# Fitting a minibinder to a pectinesterase inhibitor domain

A helical surface that mixes leucine, valine and threonine with acidic side chains poses a double problem. A binder has to cover the nonpolar atoms while leaving the nearby hydroxyls and carboxylates either solvated or paired with polar partners. That was the site offered here by a pectinesterase inhibitor domain-containing protein from Fagales.

Target sequence: MAFKHYNFFSLVFLATTTILLAGHSHGRAIVMDPNDLCKNADNKQFCQAIVSNLTDPHDAMVSAIHKLVYASKNAKKLALKEGNSEEIDVCIENFEESIDNLKSGLDGLEGHDLPTLNINLSAALTNYVTCDDAFSESGKTNPLAETDAFLEEMASNCLYLSTIIH

Starting minibinder, 64 residues: DDDFDDDDDDEADAAFTERMAKVFQRVIRQMRASGLSDESILEAKESWGEGFDEANPARRRRKQ

A model of the two together, with the target as the first chain:
């Protein structure tokens, strides 16, 4: 242990200069004010809309997942209106998969299985990016671009929120 | 993907992976600003990688 010479923990000279904080920001300074789950969010206004004034991270995560499921169901409805194309089929399939992944993540959260939550949130994010990427790879304009960007931003906030649950 | 077409598909897979990594790096910056440990970041990255692999279309087809 004293051998952790990565640069982080070696000691004062590193932690203070490069990364290491001796002993006390090692892990707990996470405590952001629990009443401000969005203090360090990259997009605070977006994060606050997702957490809706909830202060308990677990409750906020449940609420965020339900909102993302609802948004994904709406995205599927929008995709069905775009007509038939290979790229739209990819989007519909991925929105369906994201809904299933989010439900599995919610089960993981409720069972206190944070790795399962994180795995499924990452899978849902991947689903939304896959929809947008199908158009990029085809050189086509994505008619769902705003929808995908919204879902991706929500999923990114869910990924962060899940990291502050204990 | 079982093999290696090595053409546009390989480059597109790398670009897709890099796009996903940029999102994860944003979350890691937020985690660090919140004071989360390197161990927490490593654990998150492992889970995110597993979820990415399971949802990536090429990876999903291989896993079946």

All complexes were modeled, so the structures and binding outcomes were predictions rather than measurements. The binder initially met the target mainly through its first two helices. Each round made substitutions in the best binder so far, called the baseline, and was judged against it. Only improvements were carried forward.

## Round 1: Phe16→Ala/Ser37→Leu

Phe16, in the binder's first helix, lay against target Thr126, Val129, Thr130 and Asp133, while loop residue Ser37 had no lasting contact. With Phe16→Ala/Ser37→Leu built in, the binder was predicted to be a far looser partner. No reliable placement emerged. Removing the ring probably uncovered the valine and threonine methyl groups, although the loop substitution may have contributed.

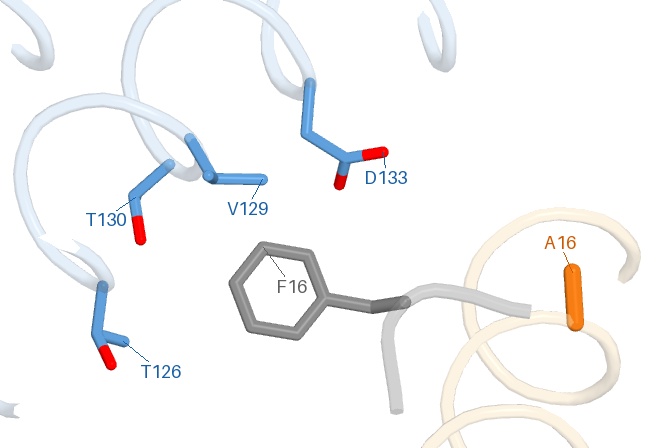
Phe16→Ala overlaid on the baseline complex, with the old side chain gray, the new one orange, and target Thr126, Val129, Thr130 and Asp133 blue. In every panel, a dashed line is a polar contact in that particular model; the text counts only contacts that most of the models share.

## Round 2: Ile28→Val/Leu36→Lys

The binder was altered at Ile28, a first-helix residue without a steady partner, and at Leu36, a loop residue resting on target Thr163. Its predicted grip stayed about the same, and the baseline stood. Lys36 hydrogen-bonded to the Thr163 backbone, and binder Gln30 to that of target Asp42, but some contacts with target Asp132 and Tyr160 disappeared. Gains and losses may have canceled.

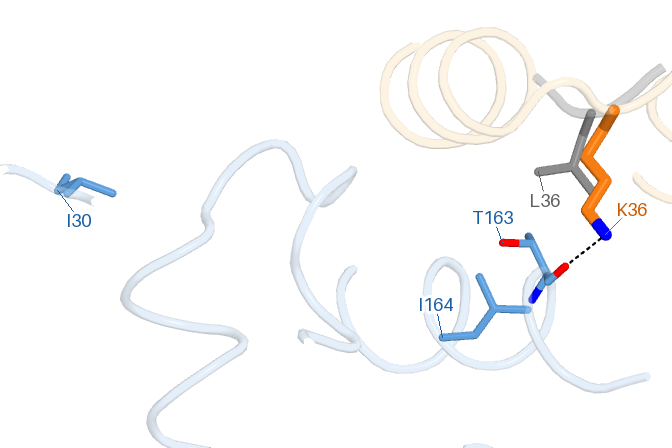
Leu36→Lys beside target Ile30, Thr163 and Ile164.

## Round 3: Phe52→Asn/Glu54→Asn

In the second helix, Phe52 covered target Thr126 and made a backbone hydrogen bond to Ser122, while Glu54 grazed Ile119. The complex with asparagine at both positions was predicted to be far looser, and its geometry was uncertain. A small polar amide was probably a poor replacement for a ring lying over threonine, though the two substitutions were not separated.

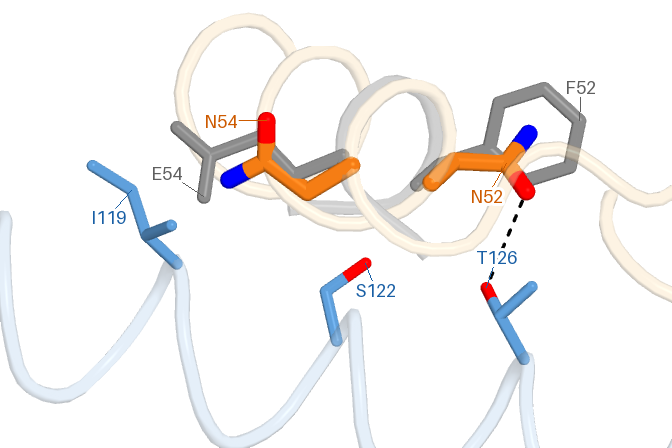
Phe52→Asn/Glu54→Asn with target Ile119, Ser122 and Thr126.

## Round 4: Leu36→Phe/Asp38→Tyr

Aromatic rings replaced Leu36, which touched target Thr163, and Asp38, a second-helix residue with no regular contact. The target was expected to find this binder a looser partner. Phe36 reached target Thr163 and Ile164, Tyr38 found no partner, and the binder shifted. Accommodating the extra bulk may have disturbed the fit elsewhere.

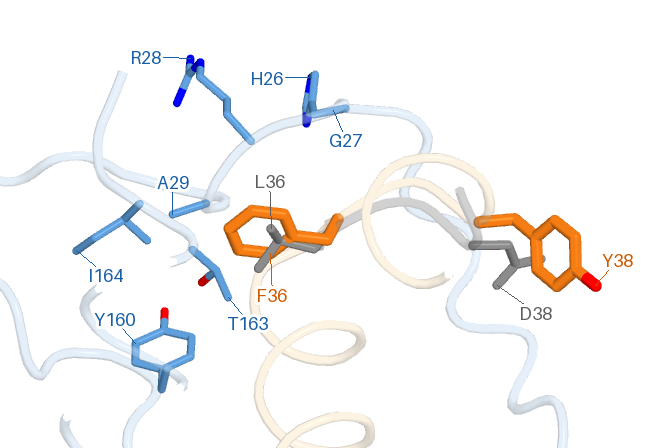
Leu36→Phe/Asp38→Tyr with target His26 through Ala29, Tyr160, Thr163 and Ile164.

## Round 5: Glu50→Pro/Ala55→Ser

The second helix was altered at Glu50, which leaned on target Ile119, and Ala55, which met Ala123 and Thr126. The modeled grip loosened. The binder sat differently, and neither new residue kept steady contact. Proline lacks the backbone amide hydrogen that a helix uses, so it may have distorted this segment, while serine brought a hydroxyl to a largely nonpolar contact.

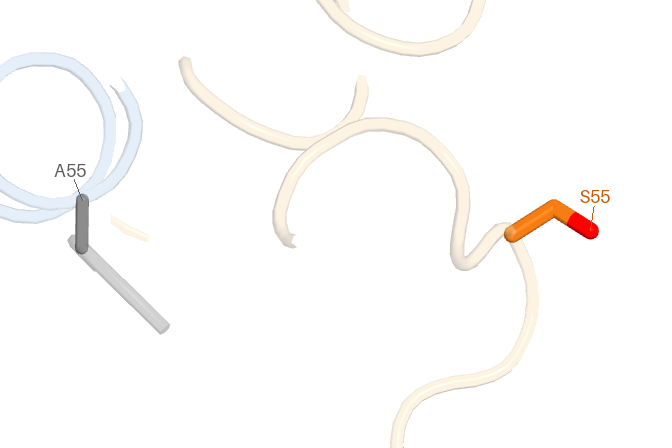
Ala55→Ser, with the old binder overlaid on the new arrangement and no target residue near enough to draw.

## Round 6: Arg26→Trp/Arg60→Asp

Arg26, in the first helix, formed salt bridges with target Asp42 and Glu153, and Arg60, in the third, paired with Glu97. The complex bearing Arg26→Trp/Arg60→Asp was computed to be far looser. It had no dependable arrangement. Tryptophan could not replace the positive charge, and aspartate would have faced a like charge, so both substitutions plausibly hurt.

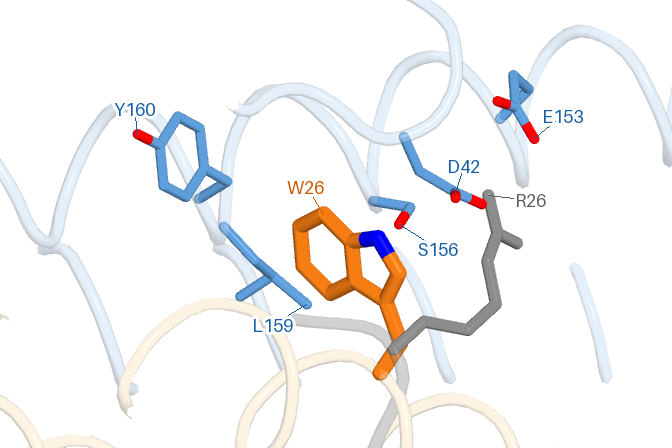
Arg26→Trp overlaid on the baseline complex, near target Asp42, Glu153 and Tyr160.

## Round 7: Ala12→Ile/Arg19→Gly

In the first helix, Ala12 brushed target Glu137, while Arg19 lay along Val129 and Asp132 and formed salt bridges with Asp132 and Glu152. Given isoleucine and glycine at these positions, the binder was predicted to be a much looser partner. It could not be placed reliably. Glycine removed both charge and packing surface, and may also have destabilized the helix.

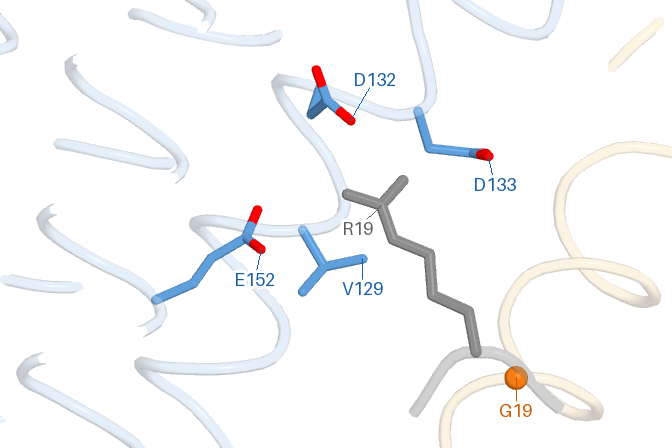
Arg19→Gly overlaid on the baseline complex, with target Val129, Asp132, Asp133 and Glu152.

## Round 8: Phe16→Ile/Phe52→Thr

Beta-branched residues replaced two binder phenylalanines that shared target Thr126, with Phe16 also reaching Val129, Thr130 and Asp133. The predicted grip loosened greatly, leaving no trustworthy contacts to inspect. Isoleucine and threonine probably lacked the reach and flat faces of the rings, though their individual costs remained unknown.

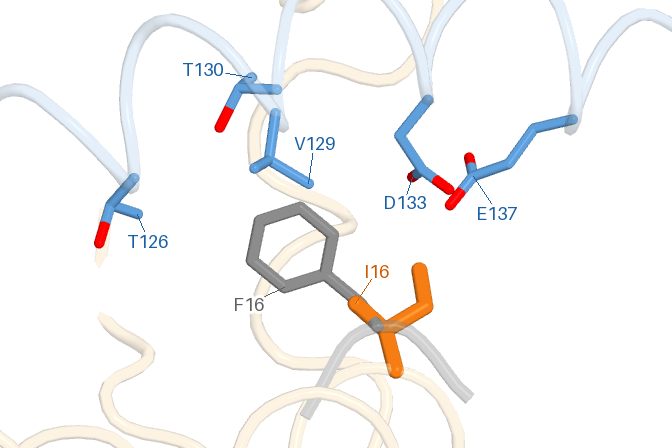
Phe16→Ile overlaid on the baseline complex, near target Thr126, Val129, Thr130 and Asp133.

## Round 9: Asp38→Tyr/Trp48→Tyr

Trp48, in the second helix, pressed against target Ser122 and Leu159 and made a backbone hydrogen bond to Ser122; Asp38 had no steady partner. With tyrosine at both positions, the complex was predicted to be looser.

Tyr48 kept those contacts and added target Asn118, while Tyr38 stayed free. Elsewhere, contacts were gained with target Ser122 and Asp42 and lost with Asp132 and Tyr160. Similar losses had been tolerated in round 2, so the contacts did not explain the decline.

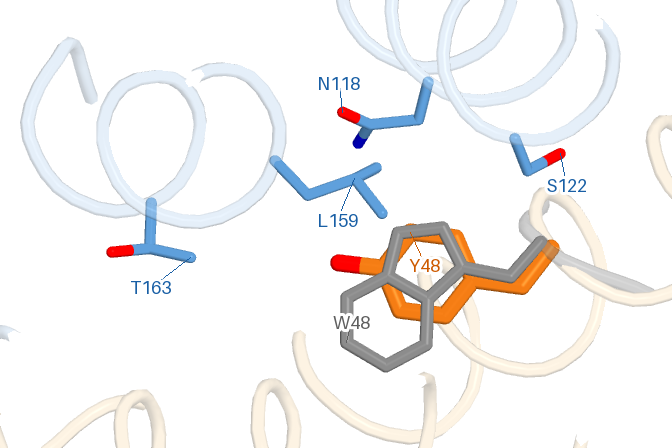
Trp48→Tyr with target Asn118, Ser122, Leu159 and Thr163.

## Round 10: Gln30→Phe/Ser37→Thr

Gln30, in the first helix, nestled against target Ala41, Asp42 and Tyr160, whereas Ser37 was unengaged. With Gln30→Phe/Ser37→Thr in place, the target was expected to find the binder a far looser partner. No clear binding mode emerged. A rigid ring may have crowded the target loop while offering its polar groups no hydrogen bond.

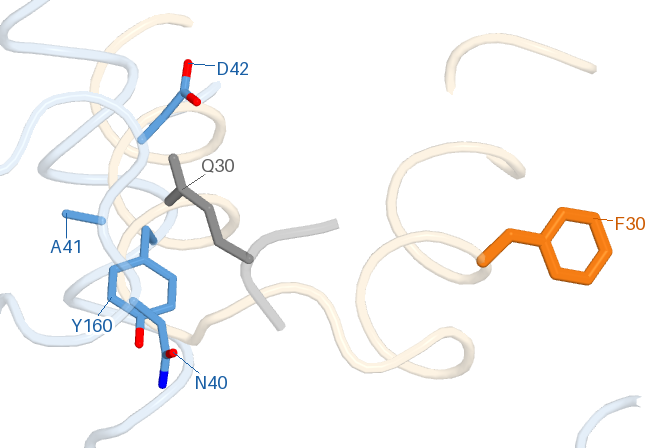
Gln30→Phe overlaid on the baseline complex, with target Asn40, Ala41, Asp42 and Tyr160.

## Round 11: Phe16→His/Glu50→Ile

The binder was altered at Phe16, over the target patch around Val129, and at Glu50, beside target Ile119. Its computed grip weakened sharply. In a different binding arrangement, His16 touched target Asn43 and hydrogen-bonded to Glu153, while Ile50 had no steady contact. The new bond probably could not repay the loss of the original fit.

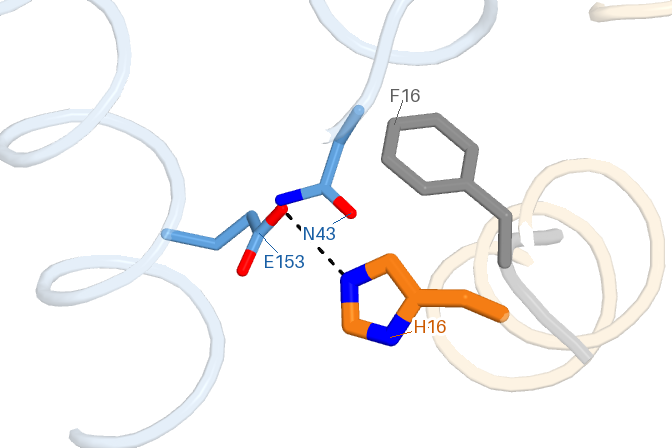
Phe16→His with target Asn43 and Glu153, the old binder overlaid on the new arrangement.

## Round 12: Phe16→His/Arg60→Asn

Histidine again replaced Phe16 at the target's Val129 patch, while asparagine replaced Arg60, the partner of target Glu97. This complex was predicted to be looser than the baseline.

His16 stayed on Val129 and Thr130 and hydrogen-bonded to Asp133, but left Thr126, and Asn60 lost Glu97. New polar contacts from binder Arg19 and Gln30 apparently did not compensate. Since histidine could occupy the original patch, the rearrangement in round 11 was probably not its doing alone.

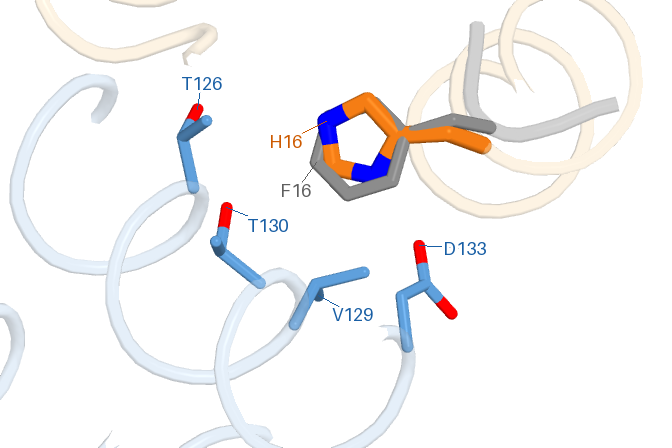
Phe16→His with target Thr126, Val129, Thr130 and Asp133.

## Round 13: Val27→Tyr/Asp38→Val

Val27, in the first helix, fitted against target Leu159 and Tyr160, while Asp38 made no lasting contact. Carrying Val27→Tyr/Asp38→Val, the binder was predicted to be a far looser partner. Its position was unresolved. Tyrosine was probably too large for the space that valine had filled, although an effect of Val38 could not be excluded.

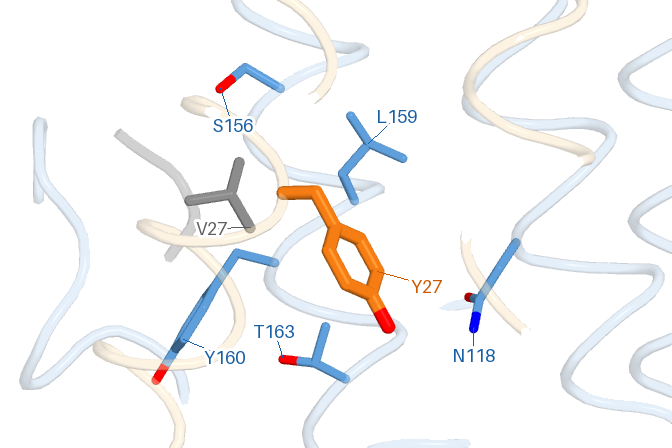
Val27→Tyr overlaid on the baseline complex, near target Ser156, Leu159, Tyr160 and Thr163.

## Round 14: Ala33→Met/Ala55→Leu

Two binder alanines were enlarged: Ala33, against target Asn40, and Ala55, against Ala123 and Thr126. The modeled grip became much looser. The binder adopted another orientation in which neither new side chain held a contact. Alanine lets a helix approach closely, and one or both replacements may have prevented that.

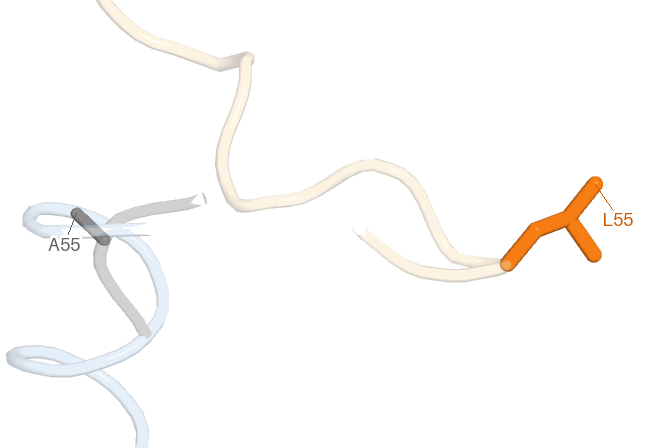
Ala55→Leu, with the old binder overlaid on the new arrangement and no target residue within drawing distance.

## Round 15: Arg26→Leu/Gln30→His

Binder Arg26 and Gln30, a helical turn apart, both met target Asp42, with the arginine also pairing with Glu153. The complex bearing Arg26→Leu/Gln30→His was expected to be far looser. No credible placement was found. As in round 6, removing a positive charge beside these carboxylates was a plausible cause, and histidine may also have fitted the target loop poorly.

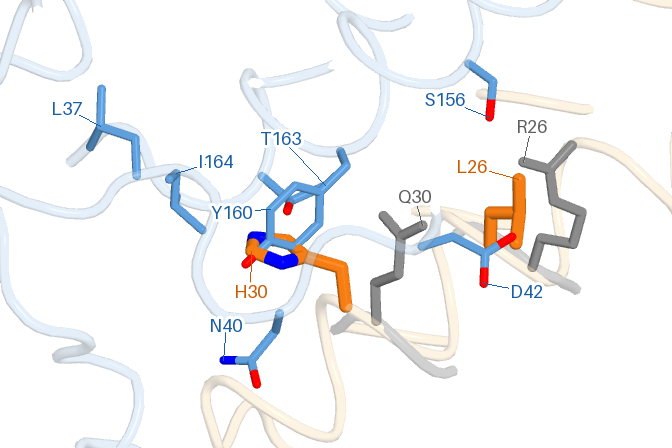
Arg26→Leu/Gln30→His overlaid on the baseline complex, near target Asn40, Asp42, Ser156 and Tyr160.

## Round 16: Arg19→Ile/Pro57→Tyr

Arg19 bridged target Asp132 and Glu152, while Pro57, in the third helix, had no consistent contact. With Arg19→Ile/Pro57→Tyr introduced, the target was predicted to find the binder a much looser partner. The geometry was again uncertain. Together with round 7, this suggested that position 19 needed arginine's charge and reach, although neither round changed it alone.

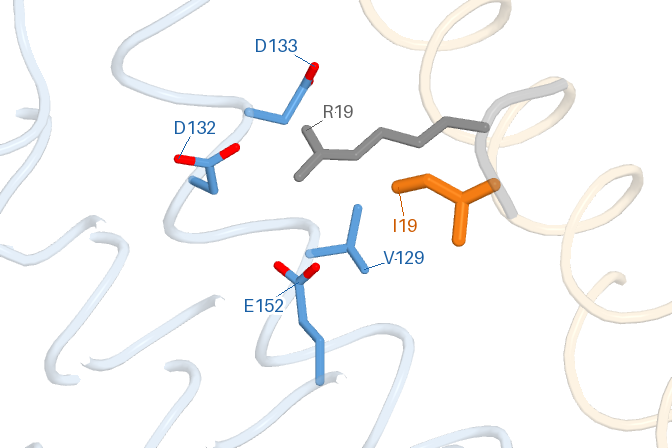
Arg19→Ile overlaid on the baseline complex, with target Val129, Asp132, Asp133 and Glu152.

## Round 17: Gly51→Tyr/Phe52→Thr

The second helix was altered at Gly51, which skimmed target Ile119, Ser122, Ala123 and Thr126, and at Phe52, which covered Thr126. The predicted grip loosened severely, with no well-defined complex. Tyrosine may have found no room where glycine faced the target helix, compounding the loss of the neighboring ring.

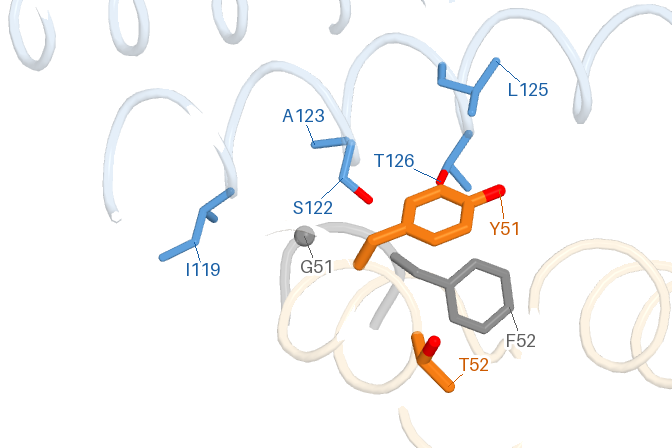
Gly51→Tyr/Phe52→Thr overlaid on the baseline complex, near target Ile119, Ser122, Ala123, Leu125 and Thr126.

## Round 18: Ser34→Ala/Trp48→Met

Ser34, late in the first helix, hydrogen-bonded to target Asn40 and Tyr160, while Trp48 met Ser122 and Leu159. The complex bearing Ser34→Ala/Trp48→Met was predicted to be tighter, and this binder became the baseline.

Ala34 rested on Asn40 and Met48 on Leu159, without the former hydrogen bonds. Elsewhere, binder Arg19 gained a salt bridge to target Asp133, Phe24 reached Ser122, and Gln30 bonded to the Asp42 backbone. Flexible methionine may have settled better than either aromatic residue, and alanine favors helices. Neither substitution was isolated, and each added contact had also appeared in a poorer variant, so the cause remained uncertain.

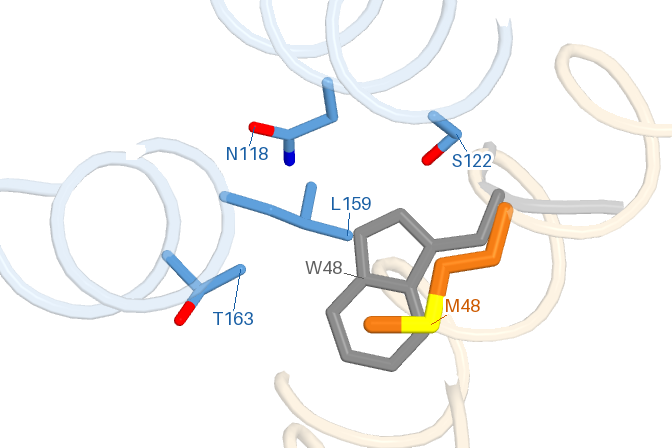
Trp48→Met with target Asn118, Ser122, Leu159 and Thr163.

## Round 19: Leu36→Lys/Ser47→Gln

In the new baseline, Leu36 only grazed target Thr163 and Ile164, and Ser47, in the second helix, touched Asn118. With Leu36→Lys/Ser47→Gln added, the binder was predicted to be a tighter partner, and both substitutions were kept.

Lys36 remained marginal, but Gln47 lay across target Pro115, Asn118 and Ile119 and hydrogen-bonded to Asn118. Glutamine's longer reach seemed the likelier explanation, especially as Lys36 had accompanied no gain in round 2, but it was not tested alone.

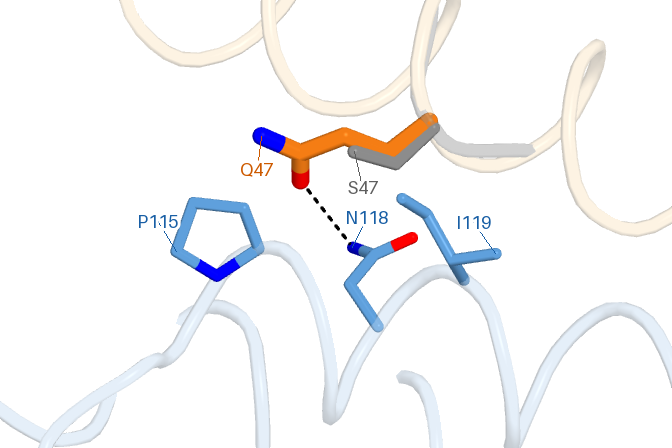
Ser47→Gln with target Pro115, Asn118 and Ile119, the old binder overlaid on the new arrangement.

## The resulting design

The best design came from round 19 and carried Ser34→Ala/Leu36→Lys/Ser47→Gln/Trp48→Met. It was predicted to bind better than the starting binder, with a confidently modeled interface.

Final sequence: DDDFDDDDDDEADAAFTERMAKVFQRVIRQMRAAGKSDESILEAKEQMGEGFDEANPARRRRKQ

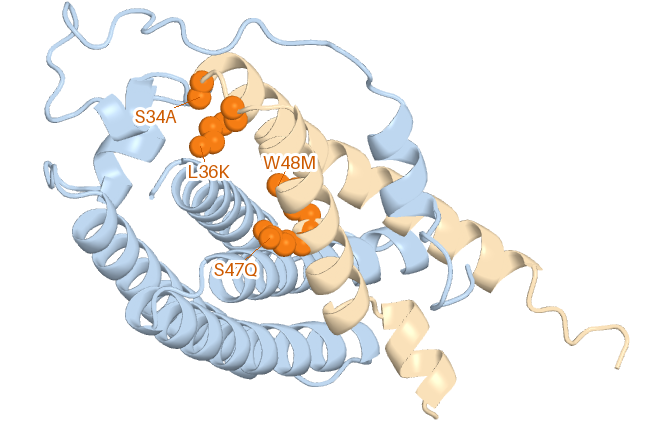
The whole final complex, with the target pale blue, the binder pale orange, and side chains that differ from the start as orange spheres.

## What this target wants from a binder

The predictions favored a nonpolar center. Binder Phe16 and Phe52 laid aromatic rings around target Thr126, while Met20, Val23, Phe24, Val27, Met31 and Met48 covered the surface around target Leu125, Leu159 and Thr163. Along the acidic border, they favored long, positive side chains: binder Arg19 for target Asp132, Asp133 and Glu152, Arg26 for Asp42 and Glu153, and Arg60 for Glu97. Glutamines at binder positions 30 and 47 combined packing with hydrogen bonds, and small residues at 33, 34, 51 and 55 appeared to allow a close approach.

Because substitutions came in pairs, these preferences were inferences. The models argued against replacing Phe16 or Phe52 with smaller or polar residues, removing the interfacial arginines, putting proline within the second helix, or forcing bulky side chains into close-fitting positions such as 27, 30, 51 and 55.